# Mutating a minibinder against a DUF222 protein

The target is a DUF222 domain-containing protein from Pseudonocardia.

Target sequence: MSTDTTHRHHRQDGRPPVADRVTTALDELTDQFSAVAFERPNSDLAHAVRAERLAMICARRAAWWQLLMARRHRSGLSMLFTRAVIHAANQEQDRARFWRDAAADWRARAERRPTSDAAGAMSNHHDLGIAS

Starting binder: MEKKRENFAEYLFKFFQKQEKLASKFYKLVFELIKISGENEERAEELLEQIEELRKILRKQWKDFRKFFEKKLK

The two are predicted to dock like this:
Amino acid sequence: MSTDTTHRHHRQDGRPPVADRVTTALDELTDQFSAVAFERPNSDLAHAVRAERLAMICARRAAWWQLLMARRHRSGLSMLFTRAVIHAANQEQDRARFWRDAAADWRARAERRPTSDAAGAMSNHHDLGIAS
Amino acid sequence: MEKKRENFAEYLFKFFQKQEKLASKFYKLVFELIKISGENEERAEELLEQIEELRKILRKQWKDFRKFFEKKLK
Repeated sequence: MSTDTTHRHHRQDGRPPVADRVTTALDELTDQFSAVAFERPNSDLAHAVRAERLAMICARRAAWWQLLMARRHRSGLSMLFTRAVIHAANQEQDRARFWRDAAADWRARAERRPTSDAAGAMSNHHDLGIAS
Repeated sequence: MEKKRENFAEYLFKFFQKQEKLASKFYKLVFELIKISGENEERAEELLEQIEELRKILRKQWKDFRKFFEKKLK
């Protein structure tokens, strides 16, 4: 508690508790996710690149939840804590997988349509504008 | 015949907004449970039930969107 030379925290960089570090990292990654998600790609390839970045952000969030889980085992925290953190990590893994799959689909379509047809890259003659 | 056809870009933005709001609520509940775990287990159980329900909703939205997404990109 007192001293600043322990290897726990309050050295030069002062490491906060793992839970605080996880919260901070997840908040920052959530801000990054929002900024990337609301970019406006103008081609199938640009959409794929955005999706890959979203997948990476989700994978990083999953890793932070997994770090918290690893620390939990040392402290013997409750089963409810464990189940909640597992749900959070699995949710981020599901999101990462979705965006990786989406990126692959966009890249495949970009290879089928290599021209840079601008505005609404996915809205072309295939969208018949069916009113229903 | 179902026919909620929207511009794909608009649908994608709406999906992002919906997912962002629910994911934020989901993680807020998880952090709240972590904070009170070991102190108020009745409340922690309530929070866990909400967390599990939200995860099911989020997973279903991803599955439904995935089917729509694959259809639009083929």

All structures and outcomes below are predictions from a model, and none has been checked in an experiment.

## Phe69 to Trp

Phe69, in the binder's second helix, rests against the target's Ala102, Asp105 and Trp106. With Trp here, the mutant is inferior by the score, and the starting design remains the incumbent. Trp keeps Ala102 and Trp106 but loses Asp105, as does binder Arg66. The larger ring may unsettle its neighbors.

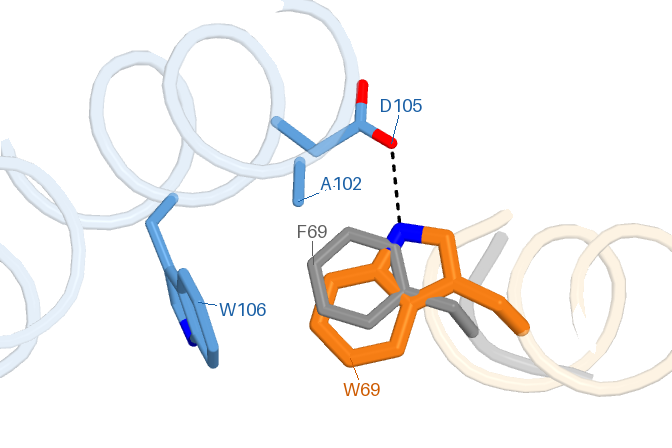
Phe69 to Trp, with the old side chain in gray, the new one in orange, and target Ala102, Asp105 and Trp106 in blue. Here and below, any dashes link polar atoms that lie close in one sampled model; some don't hold up in repeat predictions, and the text doesn't count them.

## Glu41 to Ile

Binder Glu41, early in the second helix, only grazes target Ser78 and Leu80. The Ile mutant is far inferior by the score and cannot be placed reliably on the target. Such faint original contacts do not explain so large a drop.

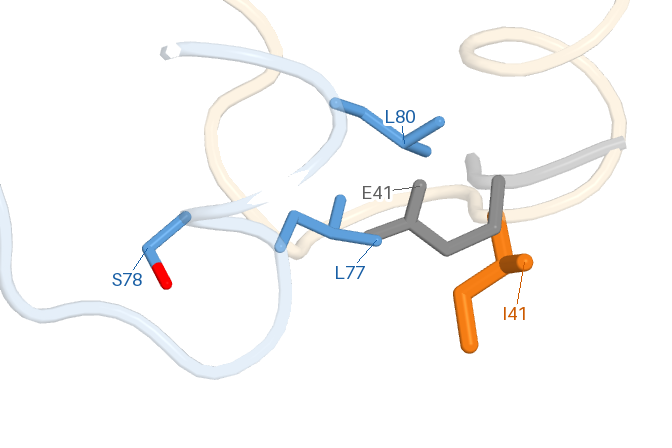
Glu41 to Ile, beside target Leu77, Ser78 and Leu80.

## Leu12 to Ala and Tyr27 to Phe

In the binder's first helix, Leu12 touches target Trp106, while Tyr27 lies against Trp65, Ala88 and Glu92, hydrogen-bonding to the last. The score ranks the double mutant inferior. Ala12 has no lasting contact, and Phe27 keeps the packing without the hydrogen bond. Either loss could be responsible.

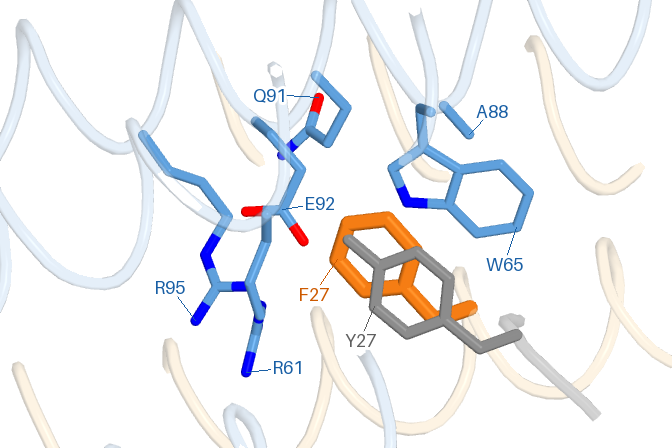
Tyr27 to Phe, among target residues including Trp65, Ala88 and Glu92.

## Phe16 to Ile and Ile34 to Met

Both positions belong to the binder's first helix, where Phe16 meets target Arg50 and Trp99, and Ile34 meets target Phe81 and Val85. This pair is superior by the score and becomes the incumbent.

Ile16 retains Trp99, while Met34 keeps Phe81 and trades Val85 for target Ala19. Binder Glu20 also gains a salt bridge to target Arg61. Flexible Met may fit its nonpolar patch better, but the two mutations cannot be credited separately.

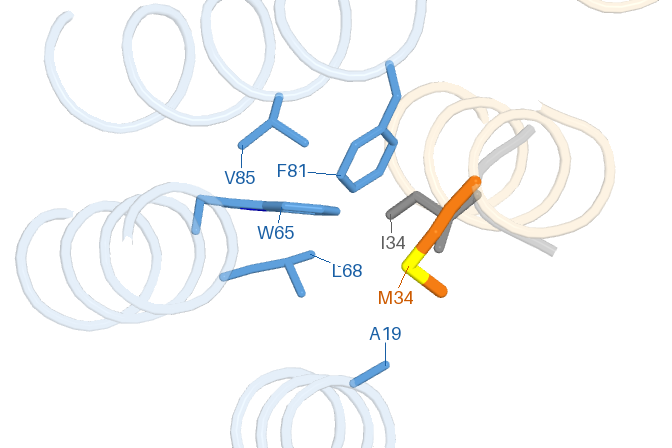
Ile34 to Met, with target Ala19, Trp65, Leu68, Phe81 and Val85.

## Ile16 to Val

The binder's new Ile16 leans on target Trp99. Shortening it to Val leaves the score about level, so Ile stays. Val still reaches Trp99 and also touches target Phe33, suggesting that either branched nonpolar side chain suits these aromatic neighbors.

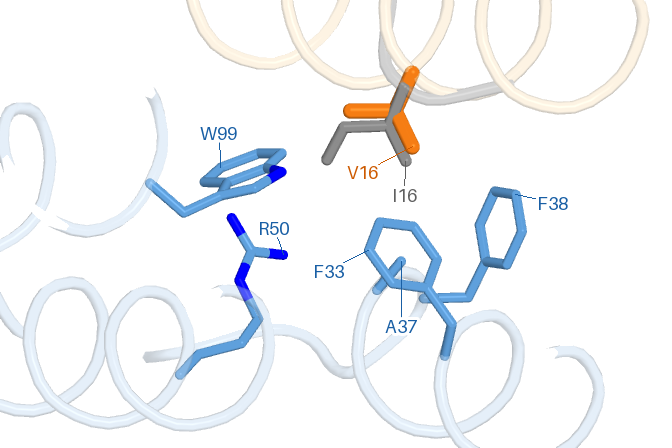
Ile16 to Val, near target residues including Phe33 and Trp99.

## Ile16 to Arg

Here the same binder Ile16, next to target Trp99, gives way to a long, positively charged side chain. By the score the result is far inferior, and no dependable binding arrangement emerges. Arg probably fares badly because it brings charge into a greasy site close to target Arg50.

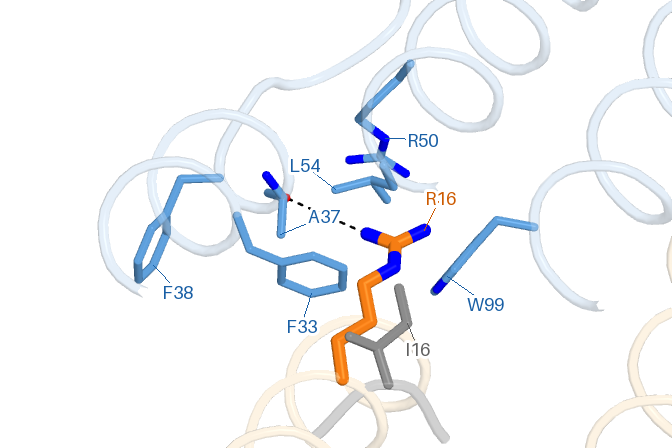
Ile16 to Arg, with target residues including Phe33, Arg50 and Trp99.

## Arg66 to Ile and Lys74 to Tyr

Arg66, in the binder's second helix, contacts target Phe98 and Asp101 and forms a salt bridge with Asp105. The binder's terminal Lys74 just brushes target Arg112. Replacing both gives a mutant far inferior by the score, whose position on the target is uncertain. Removing two positive charges near target aspartates may be costly, though neither mutation is tested alone.

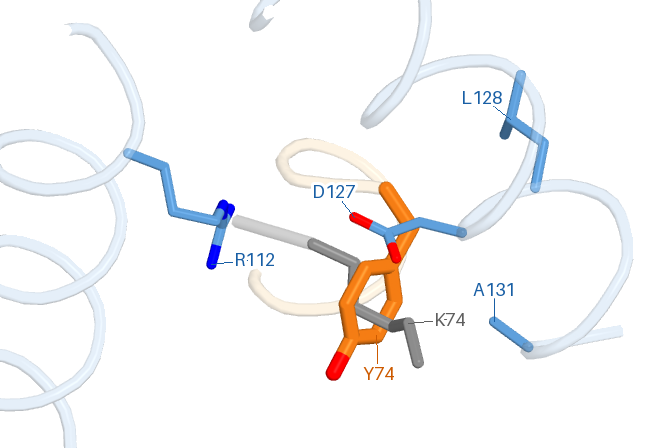
Lys74 to Tyr, with target Arg112, Asp127, Leu128 and Ala131.

## Phe31 to Leu and Arg66 to Tyr

Phe31, in the binder's first helix, sits against target Trp65 and Leu68, while binder Arg66 engages target Phe98, Asp101 and Asp105. This combination is inferior by the score. Leu31 only skims target Thr23 and Trp65, and Tyr66 keeps just Phe98. Thinner packing, the missing salt bridge or both could account for it.

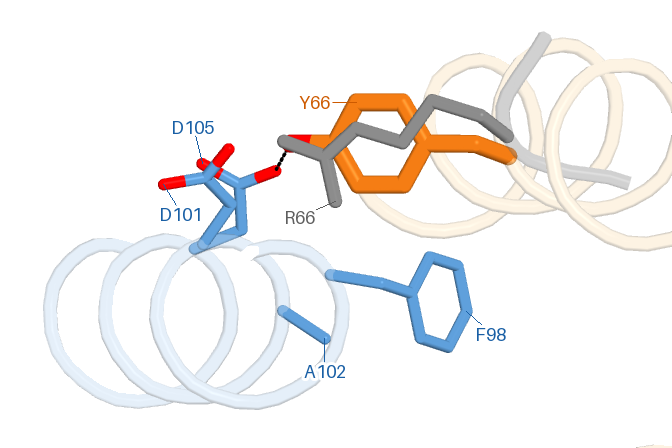
Arg66 to Tyr, facing target Phe98, Asp101, Ala102 and Asp105.

## Glu20 to Ser

From the binder's first helix, Glu20 touches target Phe33 and forms salt bridges with Arg61 and Arg95. The Ser mutant roughly ties with the incumbent and is not kept. Ser loses both bridges and hardly reaches Phe33. Those charge pairs may be worth little overall, as often happens when water competes for them.

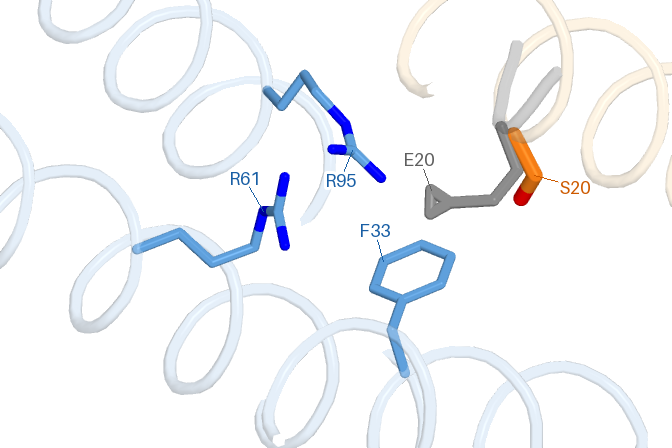
Glu20 to Ser, with target Phe33, Arg61 and Arg95.

## Phe13 to Gln

Binder Phe13, also in the first helix, lies against target Phe38. Gln proves superior by the score and is carried forward. It exchanges that ring contact for hydrogen bonds to the target's Ala37 backbone and to Arg50. An amide can both donate and accept hydrogen bonds, which likely suits this partly polar site.

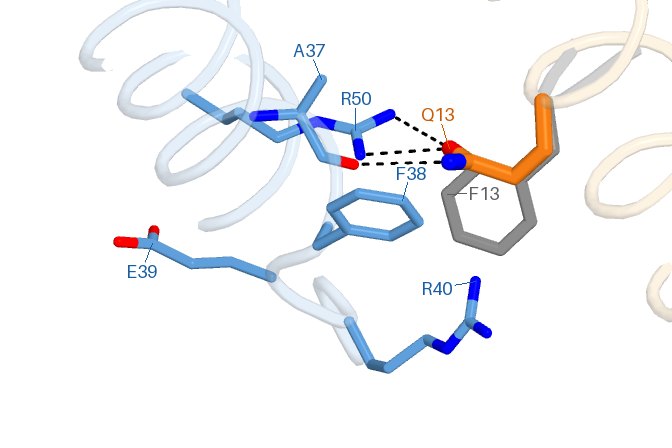
Phe13 to Gln, beside target Ala37, Phe38, Glu39, Arg40 and Arg50.

## Val30 to Arg and Phe65 to Trp

Val30, in the binder's first helix, nestles against target Trp65 and Ala84. Binder Phe65, in the second, touches target Phe98. The score marks this mutant as far inferior, and its modelled placement is unreliable. Burying Arg in a small nonpolar space is a plausible cause, although the bulkier Trp may contribute.

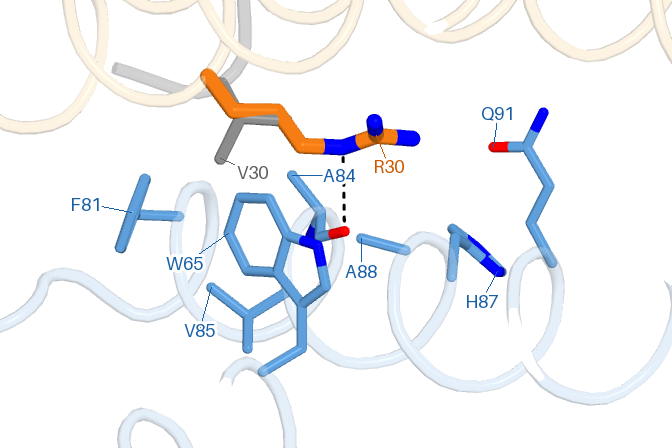
Val30 to Arg, among target residues including Trp65, Phe81 and Ala84.

## Glu41 to Pro and Glu52 to Leu

Along the binder's second helix, Glu41 grazes target Leu80, while Glu52 makes a salt bridge to target Arg83 and a hydrogen bond to His87. The score is essentially unchanged, and the incumbent stands.

Leu52 still touches His87 but makes neither polar bond, so those appear dispensable. Pro41 stays in faint contact with Leu80. Proline is often tolerated near the start of a helix, and its neutrality here suggests that lost charge alone does not explain the Ile41 result.

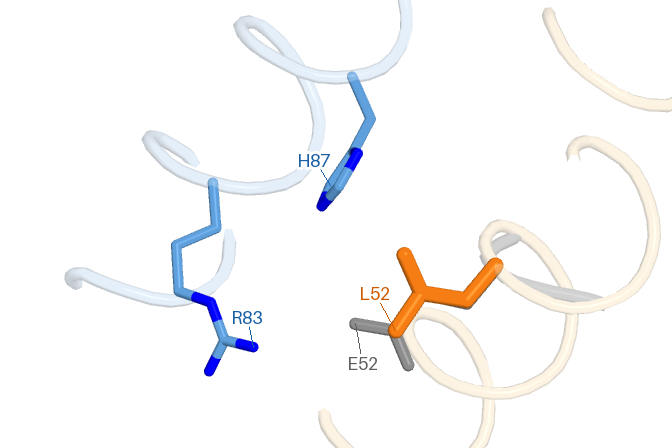
Glu52 to Leu, next to target Arg83 and His87.

## Glu52 to Gln and Phe65 to Val

In the same binder helix, Glu52 pairs with target Arg83 and His87, and Phe65 meets target Phe98. This mutant scores on a par with the incumbent and is set aside. Gln52 rests on His87 without the polar bonds, and Val65 still reaches Phe98. Simple packing may be enough at both sites.

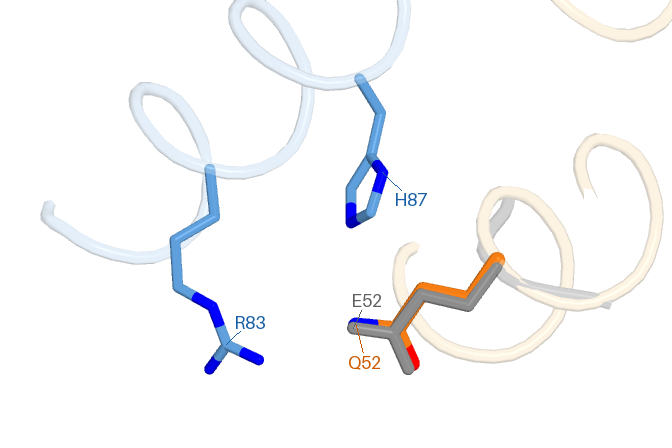
Glu52 to Gln, with target Arg83 and His87.

## Leu58 to Met and Phe69 to Ile

The binder's second helix places Leu58 against target Gln91, and Phe69 against target Ala102 and Trp106. Together, the mutations are far inferior by the score. Met58 keeps Gln91, but Ile69 loses both partners and merely brushes target Phe98, and the binder shifts position. Loss of the flat ring is the likelier cause, though it is not isolated.

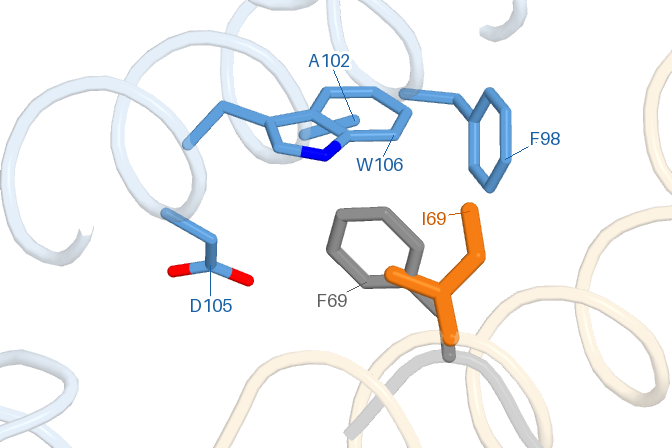
Phe69 to Ile, with target Phe98, Ala102, Asp105 and Trp106.

## Gln19 to Asp and Leu48 to Phe

Gln19, in the binder's first helix, scarcely reaches target Arg95, while Leu48, in the second, contacts target Arg83 and Ala84. Superior by the score, this mutant takes over as the incumbent.

Asp19 forms a salt bridge with Arg95, which binder Glu20 gives up. Phe48 keeps the old contacts and adds target Leu80. The new charge pairing and the broader nonpolar surface could each help, and their shares are unknown.

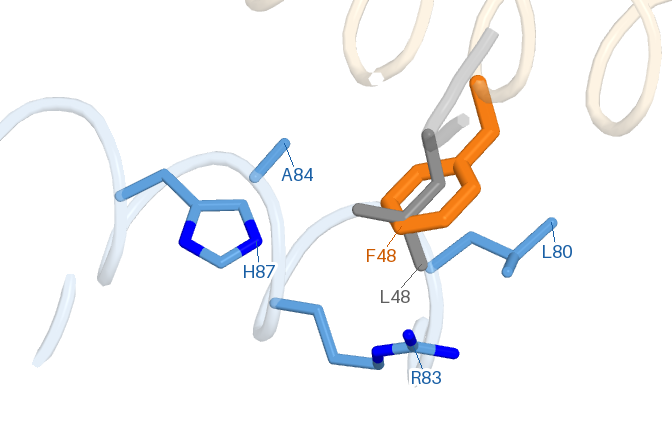
Leu48 to Phe, against target Leu80, Arg83, Ala84 and His87.

## Phe31 to Trp and Leu33 to Ile

In the incumbent's first helix, Phe31 touches target Leu26, Trp65 and Leu68, and Leu33 touches target Leu80 and Phe81. The pair comes out inferior by the score. Ile33 keeps the same partners, while Trp31 swaps Leu26 for target Vel22 and Thr23. The larger ring may fit less comfortably, but the contacts give no clear explanation.

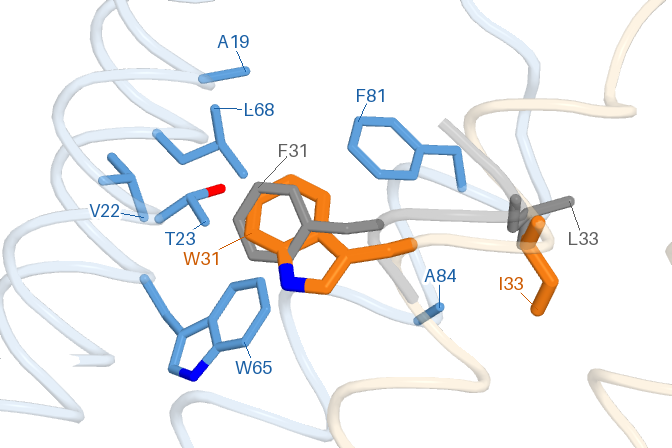
Phe31 to Trp and Leu33 to Ile, with target residues including Val22, Thr23, Trp65, Leu68 and Phe81.

## Leu73 to Met

At the end of the binder's second helix, Leu73 lies against target Trp106 and Arg109, and its backbone hydrogen-bonds to the latter. Met makes no appreciable difference to the score, so Leu stays. Met keeps both packing partners and adds target Asp105 but lacks the hydrogen bond, changes that may offset each other.

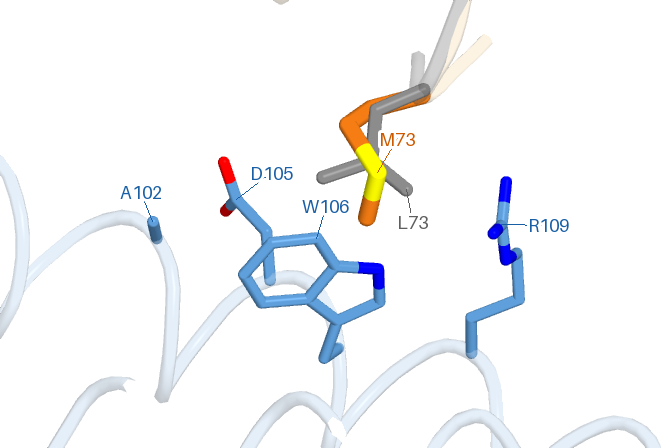
Leu73 to Met, near target Ala102, Asp105, Trp106 and Arg109.

## The resulting design

The best design carries Phe13 to Gln, Phe16 to Ile, Gln19 to Asp, Ile34 to Met and Leu48 to Phe. It is far superior to the start by the score, and its interface is predicted with confidence.

Final binder: MEKKRENFAEYLQKFIQKDEKLASKFYKLVFELMKISGENEERAEELFEQIEELRKILRKQWKDFRKFFEKKLK

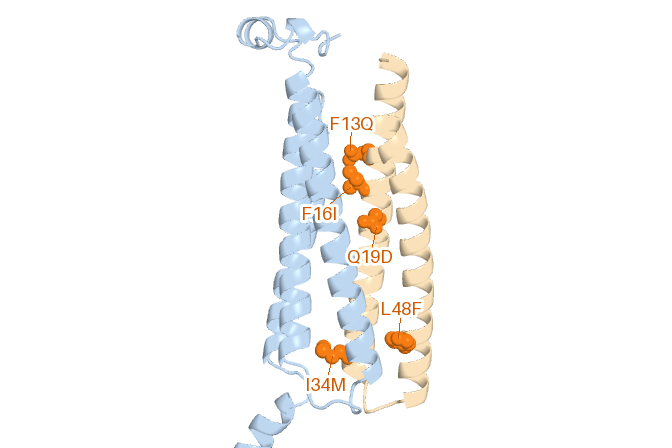
The whole final complex, with the target in pale blue, the binder in pale orange and the side chains that differ from the start as orange spheres.

## What this target wants from a binder

The predictions favor a long nonpolar face spread over two helices. At one end, binder Val30, Phe31, Leu33, Met34 and Phe48 cover the target patch around Trp65, Leu68, Leu80, Phe81 and Ala84. Toward the other, binder Leu12, Ile16, Trp62, Phe69 and Leu73 cover target Phe98, Trp99 and Trp106. Binder position 16 does well with Ile or Val, and 73 with Leu or Met. Phe is the preferred residue among those tried at 31 and 69, although only Trp69 is tested alone.

Polar groups are favored at particular spots. The clearest is binder Gln13, hydrogen-bonding to the target's Ala37 backbone and Arg50. Paired mutations also support binder Asp19 opposite target Arg95, and keeping binder Tyr27 and Arg66. By contrast, the salt bridges of binder Glu20 and Glu52 appear optional, as does the ring of binder Phe65.

The predictions argue against Arg at binder position 16 and probably at 30, against removing the positive charges at 66 and 74 together, and against Ile at 41, even though that position has so little contact with the target.